A surface that mixes charged side chains, nonpolar patches and exposed backbone poses an awkward chemical problem: a binder must cover the nonpolar parts without leaving polar groups stripped of water and unpaired. The site considered here, formed by helices and loops of maleylpyruvate isomerase, was such a surface, and the binder was a nanobody. Nothing was measured experimentally; all structures and effects on binding were computational predictions.

Target sequence: MKLYNYFRSGTSFRVRIALNLKGLPYDYIPVHLAKGEQHGDAYRAISPDSLVPLLALEGEPDHARLSQSMAIIEYLDETHPEPPLLPRDPLGRARVRALAQTVACEIHPLNNLRVLKYLAQPLGLDEAQRAAWYNHWVMEGLRMYERRLQQYAVERERAGLPPSVYSYGDTPTLADCCLVPQIVNGQRFGLQYEGIPLTLAVYERCMQLDAFQRAHPSRCPDAE

Starting nanobody: EVQLLESGGGEVQPGGSLRLSCAASGFTLEDNIVSWYRQAPGKQREWVSTIFLLGITSYAESVKGRFTISRDNAKNTLYLQMSSLRAEDTAVYYCAKAKDDYIINVEDEKKYDYWGQGTLVTVKP

Predicted starting complex, target first:
């Protein structure tokens, strides 16, 4: 498999974590978003949306290519079911997806490189205004995540279940694949992460795992 | 190759002002975490200020309200505007690039992999 990705891309980071958790080897293909390589002729030939990540499945980029980090990870979970990234029960699966989608739908689309560039030009927001935008939406979404973790902790206690070690249960899931990249991204912006102690505890626990450490942007071949 | 070149140091009277510059090459300041440090004679190097992505800034308590970190992204140059200078601000000032963009503790020197040569600031007694 070939992964077309950018080391600083949060959505690329999600897929690297999933591949590492599943023990799946892949060819690391850098696409430098800050240099605009996603818009070059070579990448446009294989990616109609000019986005990373893109997973090429058969060694030939033009036979089977998957975009969208959430879809890629669920494909990997279906084709390589062990270790699982989703619970087996329908309620557990829905809850893990809801946590993951808090990041993927409520945080990342408001705060990715494309949006921040557009706020600068043509909308003309200065750095302070863009920093306020980034901090506001990232922290709003992470507080939603925190409130869900609190709710599930109360429910598990009432049901006589042990506390979750990760976002949901005792093993990493799709939710953790999304959470950790968002926390790491915010470190670049000096975010203080106030009021999210359960979320930070999950982040810290995930970062003790080799799969998360190896996926970290600073460990990537194209790291600057 | 990554290079950091400080300038703008000199002698100044107490209460005076100086602006330090750090010309960066081999990387983009806008995309990196960059800090000012200083080392007084006979002392350990200490953190002064950091600028993060989108221009978010942080300052050591000893300089807060007197020093301002900024950058000019078009010139790829970092600045430290110093005002209300005191004798204890006498030091060699260094700019430093973070090893990666993911720093939890900006005061940890081990998190920086490139350092300038330094520029001397002397505040007369």
């Amino acid at each position: 498999m070939k992964l077309y990705n950018y080391f600083r891309s949060g959505t690329s980071f999600r897929v690297r974590i999933a591949l590492n958790l599943k023990g799946l080897p892949y060819d690391y293909i850098p696409v430098h978003l800050a240099k605009g390589e996603q818009h070059g002729d070579a990448y446009r030939a294989i990616s109609p949306d000019s986005l990373v990540p893109l997973l090429a499945l058969e060694g030939e980029p033009d036979h089977a290519r998957l975009s969208q980090s959430m879809a890629i990870i669920e494909y990997l979970d279906e084709t390589h079911p062990e270790p699982p990234l989703l619970p087996r029960d329908p309620l557990g699966r829905a809850r893990v997806r809801a946590l993951a989608q808090t990041v993927a739908c409520e945080i990342h689309p408001l705060n990715n490189l494309r949006v921040l560039k557009y706020l600068a030009q043509p909308l003309g927001l200065d750095e302070a205004q863009r920093a306020a935008w980034y901090n506001h939406w990232v922290m709003e979404g992470l507080r939603m995540y925190e409130r869900r973790l609190q709710q599930y902790a109360v429910e598990r206690e009432r049901a006589g279940l042990p506390p979750s070690v990760y976002s949901y249960g005792d093993t990493p899931t799709l939710a953790d694949c999304c959470l950790v990249p968002q926390i790491v991204n915010g470190q670049r912006f000096g975010l203080q992460y106030e009021g999210i102690p359960l979320t930070l505890a999950v982040y810290e626990r995930c970062m003790q795992l080799d799969a998360f450490q190896r996926a970290h942007p600073s460990r990537c071949p194209d790291a600057e | 190759e990554v290079q950091l070149l400080e300038s703008g140091g000199g002698e100044v009277q107490p209460g005076g002002s100086l602006r330090l510059s750090c010309a960066a090459s081999g990387f983009t300041l806008e995309d990196n975490i960059v800090s000012w440090y200083r080392q007084a004679p006979g002392k350990q190097r200490e953190w002064v200020s950091t600028i993060f992505l989108l221009g978010i800034t942080s300052y050591a308590e000893s300089v807060k309200g007197r020093f301002t970190i900024s950058r000019d992204n078009a010139k790829n140059t970092l600045y430290l505007q110093m005002s209300s200078l005191r004798a204890e601000d006498t030091a060699v000032y260094y700019c430093a690039k973070a090893k990666d963009d993911y720093i939890i503790n900006v005061e940890d020197e081990k998190k920086y992999d490139y350092w300038g040569q330094g520029t001397l600031v002397t505040v007369k007694p």

Residues were numbered sequentially along each chain, not by an antibody convention. In the starting model, Phe52, Leu53, Leu54 and Ile56 of the binder's CDR2 loop gathered around target Phe189, while CDR3 reached target Arg8, Arg188 and the stretch from His216 to Ser218. Framework Arg71 paired with target Glu127. In each trial, a script mutated the incumbent, the best nanobody up to that point.

## Trial 1: Leu54Phe

Leu54 of CDR2 rested against target Arg130, Ala131 and Phe189. Applied to the incumbent, Leu54Phe was predicted to disfavor binding strongly and was discarded. The variant could not be placed reliably on the target, so no new contacts could be assigned. A rigid aromatic ring may have been too bulky for the space that leucine filled.

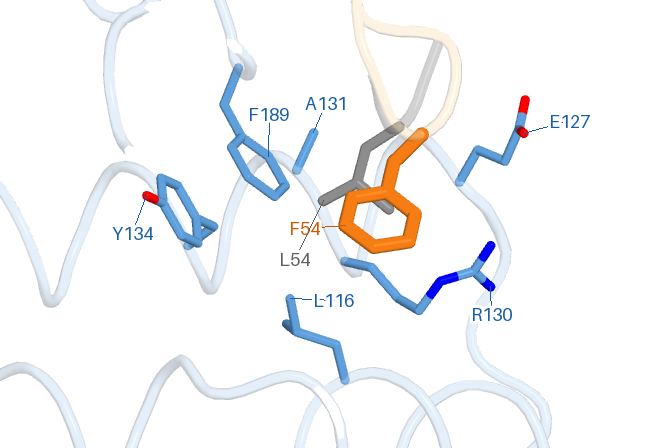
Leu54Phe, with the old side chain in gray, the new one in orange and target residues, including Arg130, Ala131 and Phe189, in blue. Dashes in these pictures mark polar contacts in a single prediction; the text follows the consensus of the predictions, so the two can differ.

## Trial 2: Leu54Arg

Leu54Arg replaced the same leucine, lying against target Arg130, Ala131 and Phe189, with a flexible cation. Given this mutation, the model expected greatly diminished binding, and leucine stayed. Again no dependable binding geometry emerged. A partly buried charge beside target Arg130 would probably be costly, and the two substitutions together suggested a preference for a compact aliphatic group.

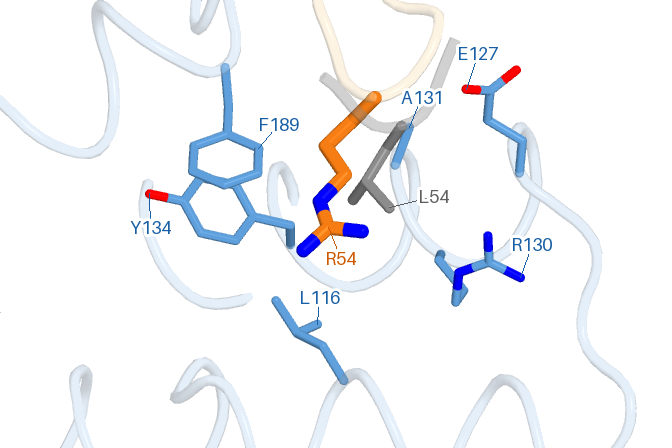
Leu54Arg among target residues including Glu127, Arg130, Ala131 and Phe189.

## Trial 3: Ser58Arg

Ser58 of CDR2 had no persistent partner on the target. For this binder, Ser58Arg was predicted to help binding, and the variant became the incumbent. The arginine lay against target Gly190 and hydrogen-bonded to the backbone of Gly190 and Leu191. Its length probably brought hydrogen-bond donors to carbonyls beyond the reach of serine, outweighing the loss of a backbone hydrogen bond between binder Asp31 and target Arg188.

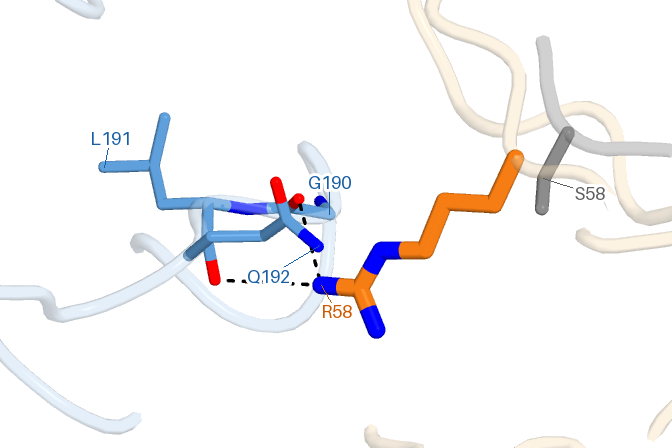
Ser58Arg beside target Gly190, Leu191 and Gln192.

## Trial 4: Phe52Val

Phe52 of CDR2 covered target Phe189 and Gly190. Built from the incumbent, the Phe52Val variant was modelled as by far the weaker binder and was rejected. Its position on the target was too uncertain to interpret, but a short, branched side chain presumably could not span the surface covered by the ring.

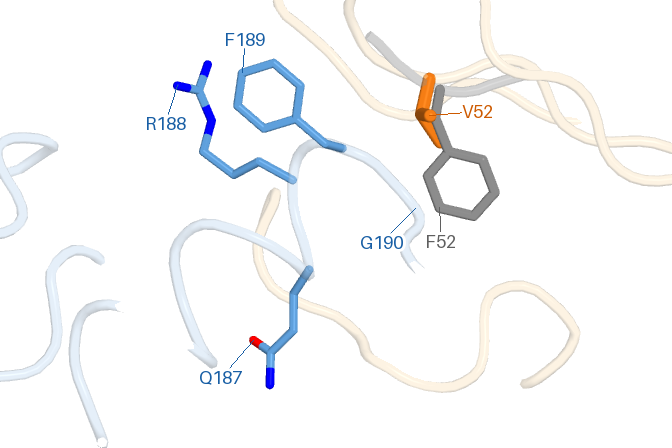
Phe52Val with the target segment from Gln187 to Gly190.

## Trial 5: Asp31Tyr+Asp101Gln

Asp31 of CDR1 only grazed target Arg8, whereas Asp101 of CDR3 formed salt bridges with target Arg8 and Arg188 and leaned on the latter. The model indicated that Asp31Tyr+Asp101Gln weakened the interface, so the incumbent stood. Tyr31 found no lasting contact, while Gln101 remained against target Arg188 and hydrogen-bonded to it. The lost charges or the added ring may have mattered, but their effects could not be separated.

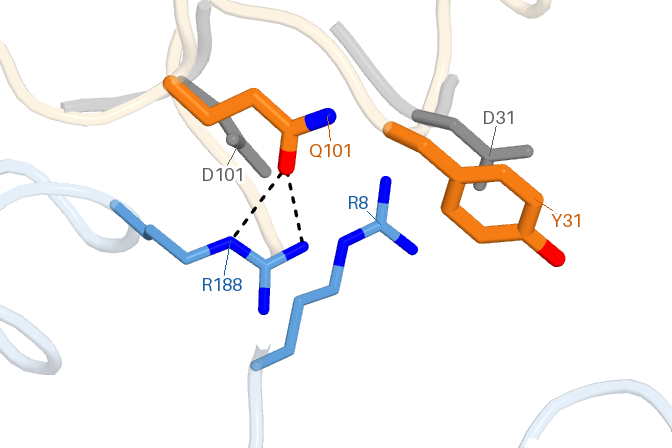
Asp31Tyr+Asp101Gln with target Arg8 and Arg188.

## Trial 6: Asp100Asn+Tyr102Pro

In CDR3, Asp100 contacted target Ser218, and Tyr102 lay against target Val184, Arg188, His216 and Pro217. Applied to the incumbent, Asp100Asn+Tyr102Pro was computed to be roughly binding-neutral and was not retained. Asn100 kept its contact and added a hydrogen bond to the backbone of target Glu224, while Pro102 met only target His216. Elsewhere, binder Asp31 regained its bond to target Arg188, and binder Asp101 lost its salt bridge to target Arg8. Gains and losses appeared to cancel.

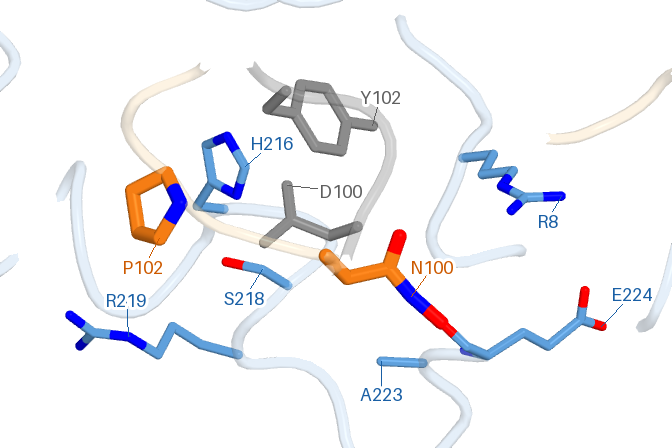
Asp100Asn+Tyr102Pro, with the old binder superposed on the new pose, near target Arg8, His216, Ser218 and Glu224.

## Trial 7: Ile33Leu+Gly55Asp

Ile33 of CDR1 brushed target Gln187 and Arg188, and Gly55 of CDR2 just reached target Glu127. Given Ile33Leu+Gly55Asp, the model expected diminished binding, and neither mutation was kept. Leu33 had no stable contact, Asp55 sat close to target Glu127, and the salt bridge from binder Arg71 to that glutamate disappeared. Repulsion between carboxylates was a plausible cause, although Leu33 could also have contributed.

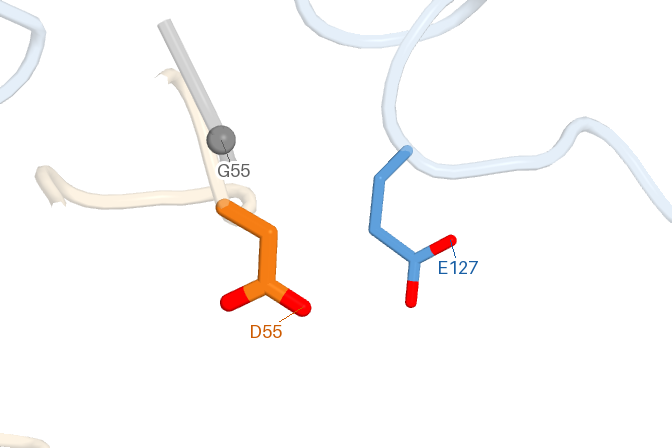
Gly55Asp next to target Glu127.

## Trial 8: Asp101Pro+Ile104Leu

Binder Asp101 bridged target Arg8 and Arg188, while Ile104, further along CDR3, rested on target Gln187. For this binder, Asp101Pro+Ile104Leu hindered predicted binding and was set aside. Pro101 still touched target Arg188 but formed no salt bridges, Leu104 reached target Gln187 and Tyr193, and binder Asp31 took over the pairing with target Arg8. These new contacts may not have made up for the lost charge or for the constraint that proline places on a loop.

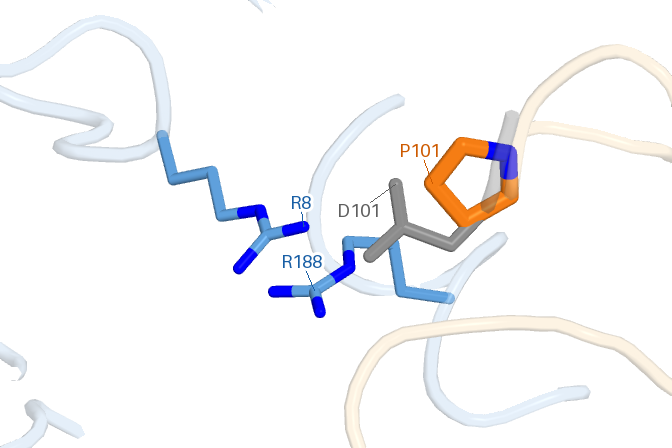
Asp101Pro with target Arg8 and Arg188.

## Trial 9: Phe52Leu

Phe52Leu exchanged the ring over target Phe189 and Gly190 for an aliphatic side chain longer than valine. Built from the incumbent, this variant was predicted to be the weaker binder and was dropped. Leu52 made only glancing contact with target Arg188 and Gly190. Binder Leu53 also lost its main-chain hydrogen bond with target Arg188, and binder Ile56 left target Phe189. Taken with the larger penalty for valine, this suggested that the ring helped to seat the surrounding loop.

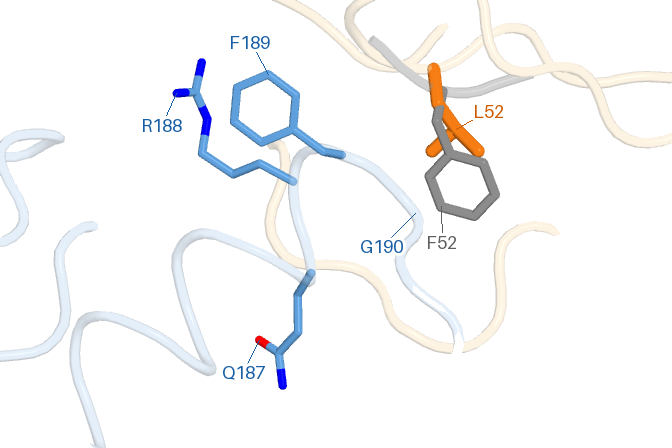
Phe52Leu with target Gln187, Arg188, Phe189 and Gly190.

## Trial 10: Asp31Trp+Ile103Thr

Both binder positions were peripheral, with Asp31 skimming target Arg8 and Ile103 of CDR3 skimming target Gln187. According to the model, Asp31Trp+Ile103Thr left the interface about as strong as before, and the incumbent remained. Trp31 reached target Leu113 and formed a backbone hydrogen bond to target Arg188, while Thr103 stayed marginal. Any benefit was perhaps offset as binder Ile56 lost contact with target Phe189 and binder Asp101 lost its salt bridge to target Arg8.

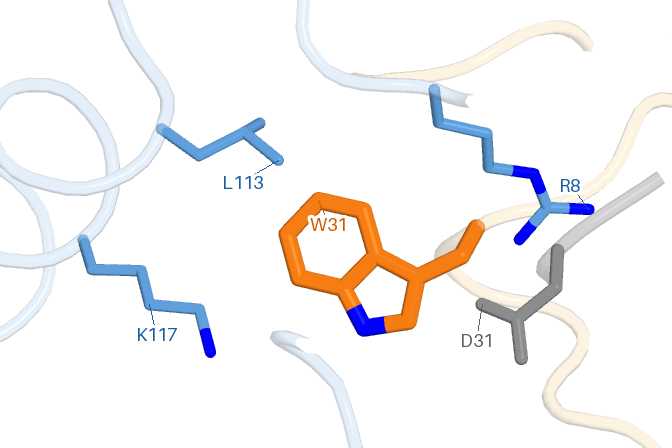
Asp31Trp with target Arg8, Leu113 and Lys117.

## Trial 11: Asp31Glu+Asp101Asn

This pair lengthened the binder's acid at the fringe of target Arg8 and neutralized the one paired with target Arg8 and Arg188. Applied to the incumbent, Asp31Glu+Asp101Asn was predicted to be about binding-neutral and was not adopted. Glu31 approached the like charge of target Glu224, and Asn101 kept only faint contact with target Arg8, Gln187 and Arg188, although binder Tyr102 gained contact with Gln187. The contacts did not readily explain this tolerance, which suggested that the salt bridges of position 101 were dispensable.

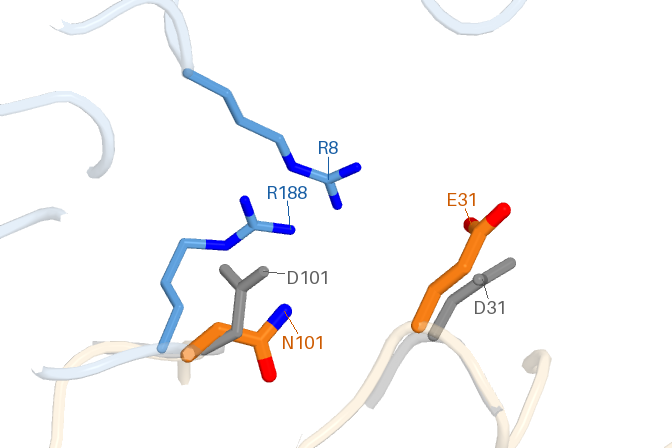
Asp31Glu+Asp101Asn with target Arg8 and Arg188.

## Trial 12: Asp101Glu+Ile104Arg

Binder Asp101 still paired with target Arg8 and Arg188, and binder Ile104 lay on target Gln187. Given Asp101Glu+Ile104Arg, the model expected improved binding, and both mutations entered the incumbent. Glu101 gave up the salt bridges and lightly touched target His216 and Ser218, whereas Arg104 formed a salt bridge with target Glu204. Binder Tyr102 shifted from target Val184 and Arg188 to Gln187, and binder Asp31 and Asn32 gained hydrogen bonds to target Arg188 and Arg8, respectively. The new ion pair may have anchored a rearranged CDR3, but neither mutation was tested alone.

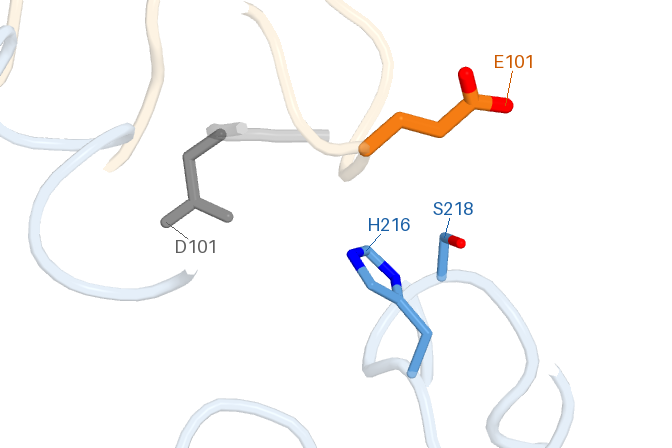
Asp101Glu, with the old binder superposed on the new pose, beside target His216 and Ser218.

## Trial 13: Asp100Asn

In the new incumbent, Asp100 formed a salt bridge with target Arg8 and lay against target Ser218, sharing a main-chain hydrogen bond with it. For this binder, Asp100Asn was essentially neutral in predicted binding, and aspartate was retained. Asn100 kept only the packing against Ser218, and the hydrogen bonds from binder Asp31 and Asn32 were lost. However, binder Glu101 paired with target Arg188, and binder Ile56 and Tyr102 recovered nonpolar contacts, which probably compensated.

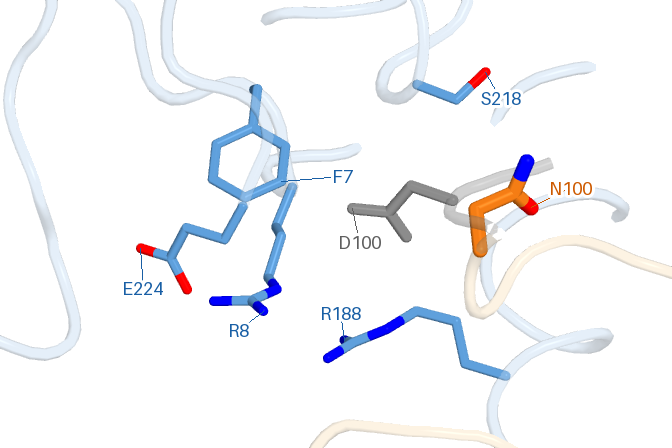
Asp100Asn among target residues including Arg8, Arg188, Ser218 and Glu224.

## Trial 14: Ile56Ala+Tyr102Pro

Ile56 of CDR2 touched target Ala131, and Tyr102 of CDR3 now rested on target Gln187 and Tyr203. Built from the incumbent, the Ile56Ala+Tyr102Pro variant was modelled as the stronger binder and replaced it. Ala56 scarcely reached target Phe189, Pro102 settled against target His216, and framework Asn73 gained a hydrogen bond to target Glu127. Proline may have stiffened the rearranged CDR3, or the smaller side chains may have eased the fit. Neither mutation could be credited alone, particularly as Tyr102Pro had earlier been part of a neutral pair.

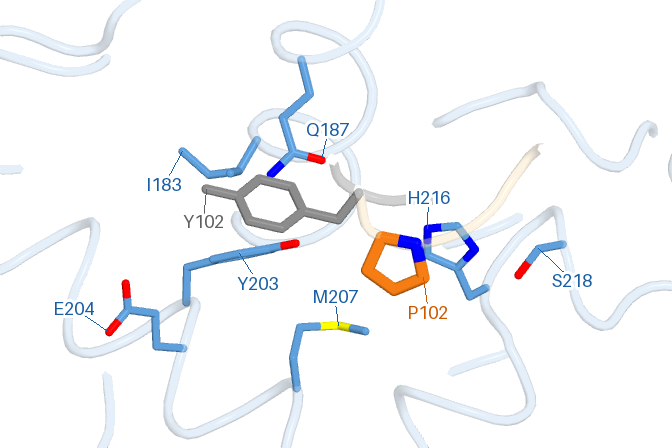
Tyr102Pro among target residues including Gln187, Tyr203 and His216.

## The resulting design and the preferences of the site

The best design carried Ile56Ala+Ser58Arg+Asp101Glu+Tyr102Pro+Ile104Arg. Its predicted binding was far better than that of the starting nanobody, although the interface was modelled with only moderate confidence.

Final nanobody: EVQLLESGGGEVQPGGSLRLSCAASGFTLEDNIVSWYRQAPGKQREWVSTIFLLGATRYAESVKGRFTISRDNAKNTLYLQMSSLRAEDTAVYYCAKAKDEPIRNVEDEKKYDYWGQGTLVTVKP

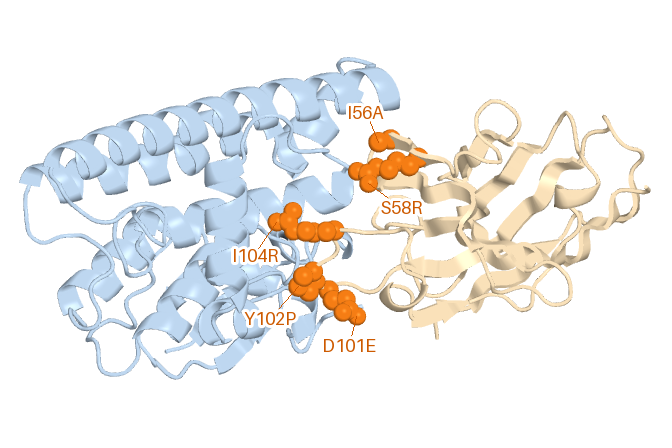
The final complex, with the target in pale blue, the binder in pale orange and the side chains that differ from the start as orange spheres.

The predictions favored a closely fitted hydrophobic CDR2 around target Phe189, with phenylalanine at binder position 52 and leucine at 54. Between them, the unmutated Leu53 shared a main-chain hydrogen bond with target Arg188. Beside this core they favored a long hydrogen-bond donor at binder position 58, where arginine reached the backbone of target Gly190 and gave the only gain traceable to a single mutation.

Around the core, the favored design matched the target's charges: binder Arg71 with target Glu127, binder Arg104 with target Glu204, and binder Asp100 with target Arg8, although this last pair was replaceable. Binder Glu101 with Arg104, and Ala56 with Pro102, were supported only as pairs. The predictions argued against smaller aliphatic residues at binder position 52, against an aromatic or cationic residue at 54 and, less certainly, against an acid at 55 facing target Glu127.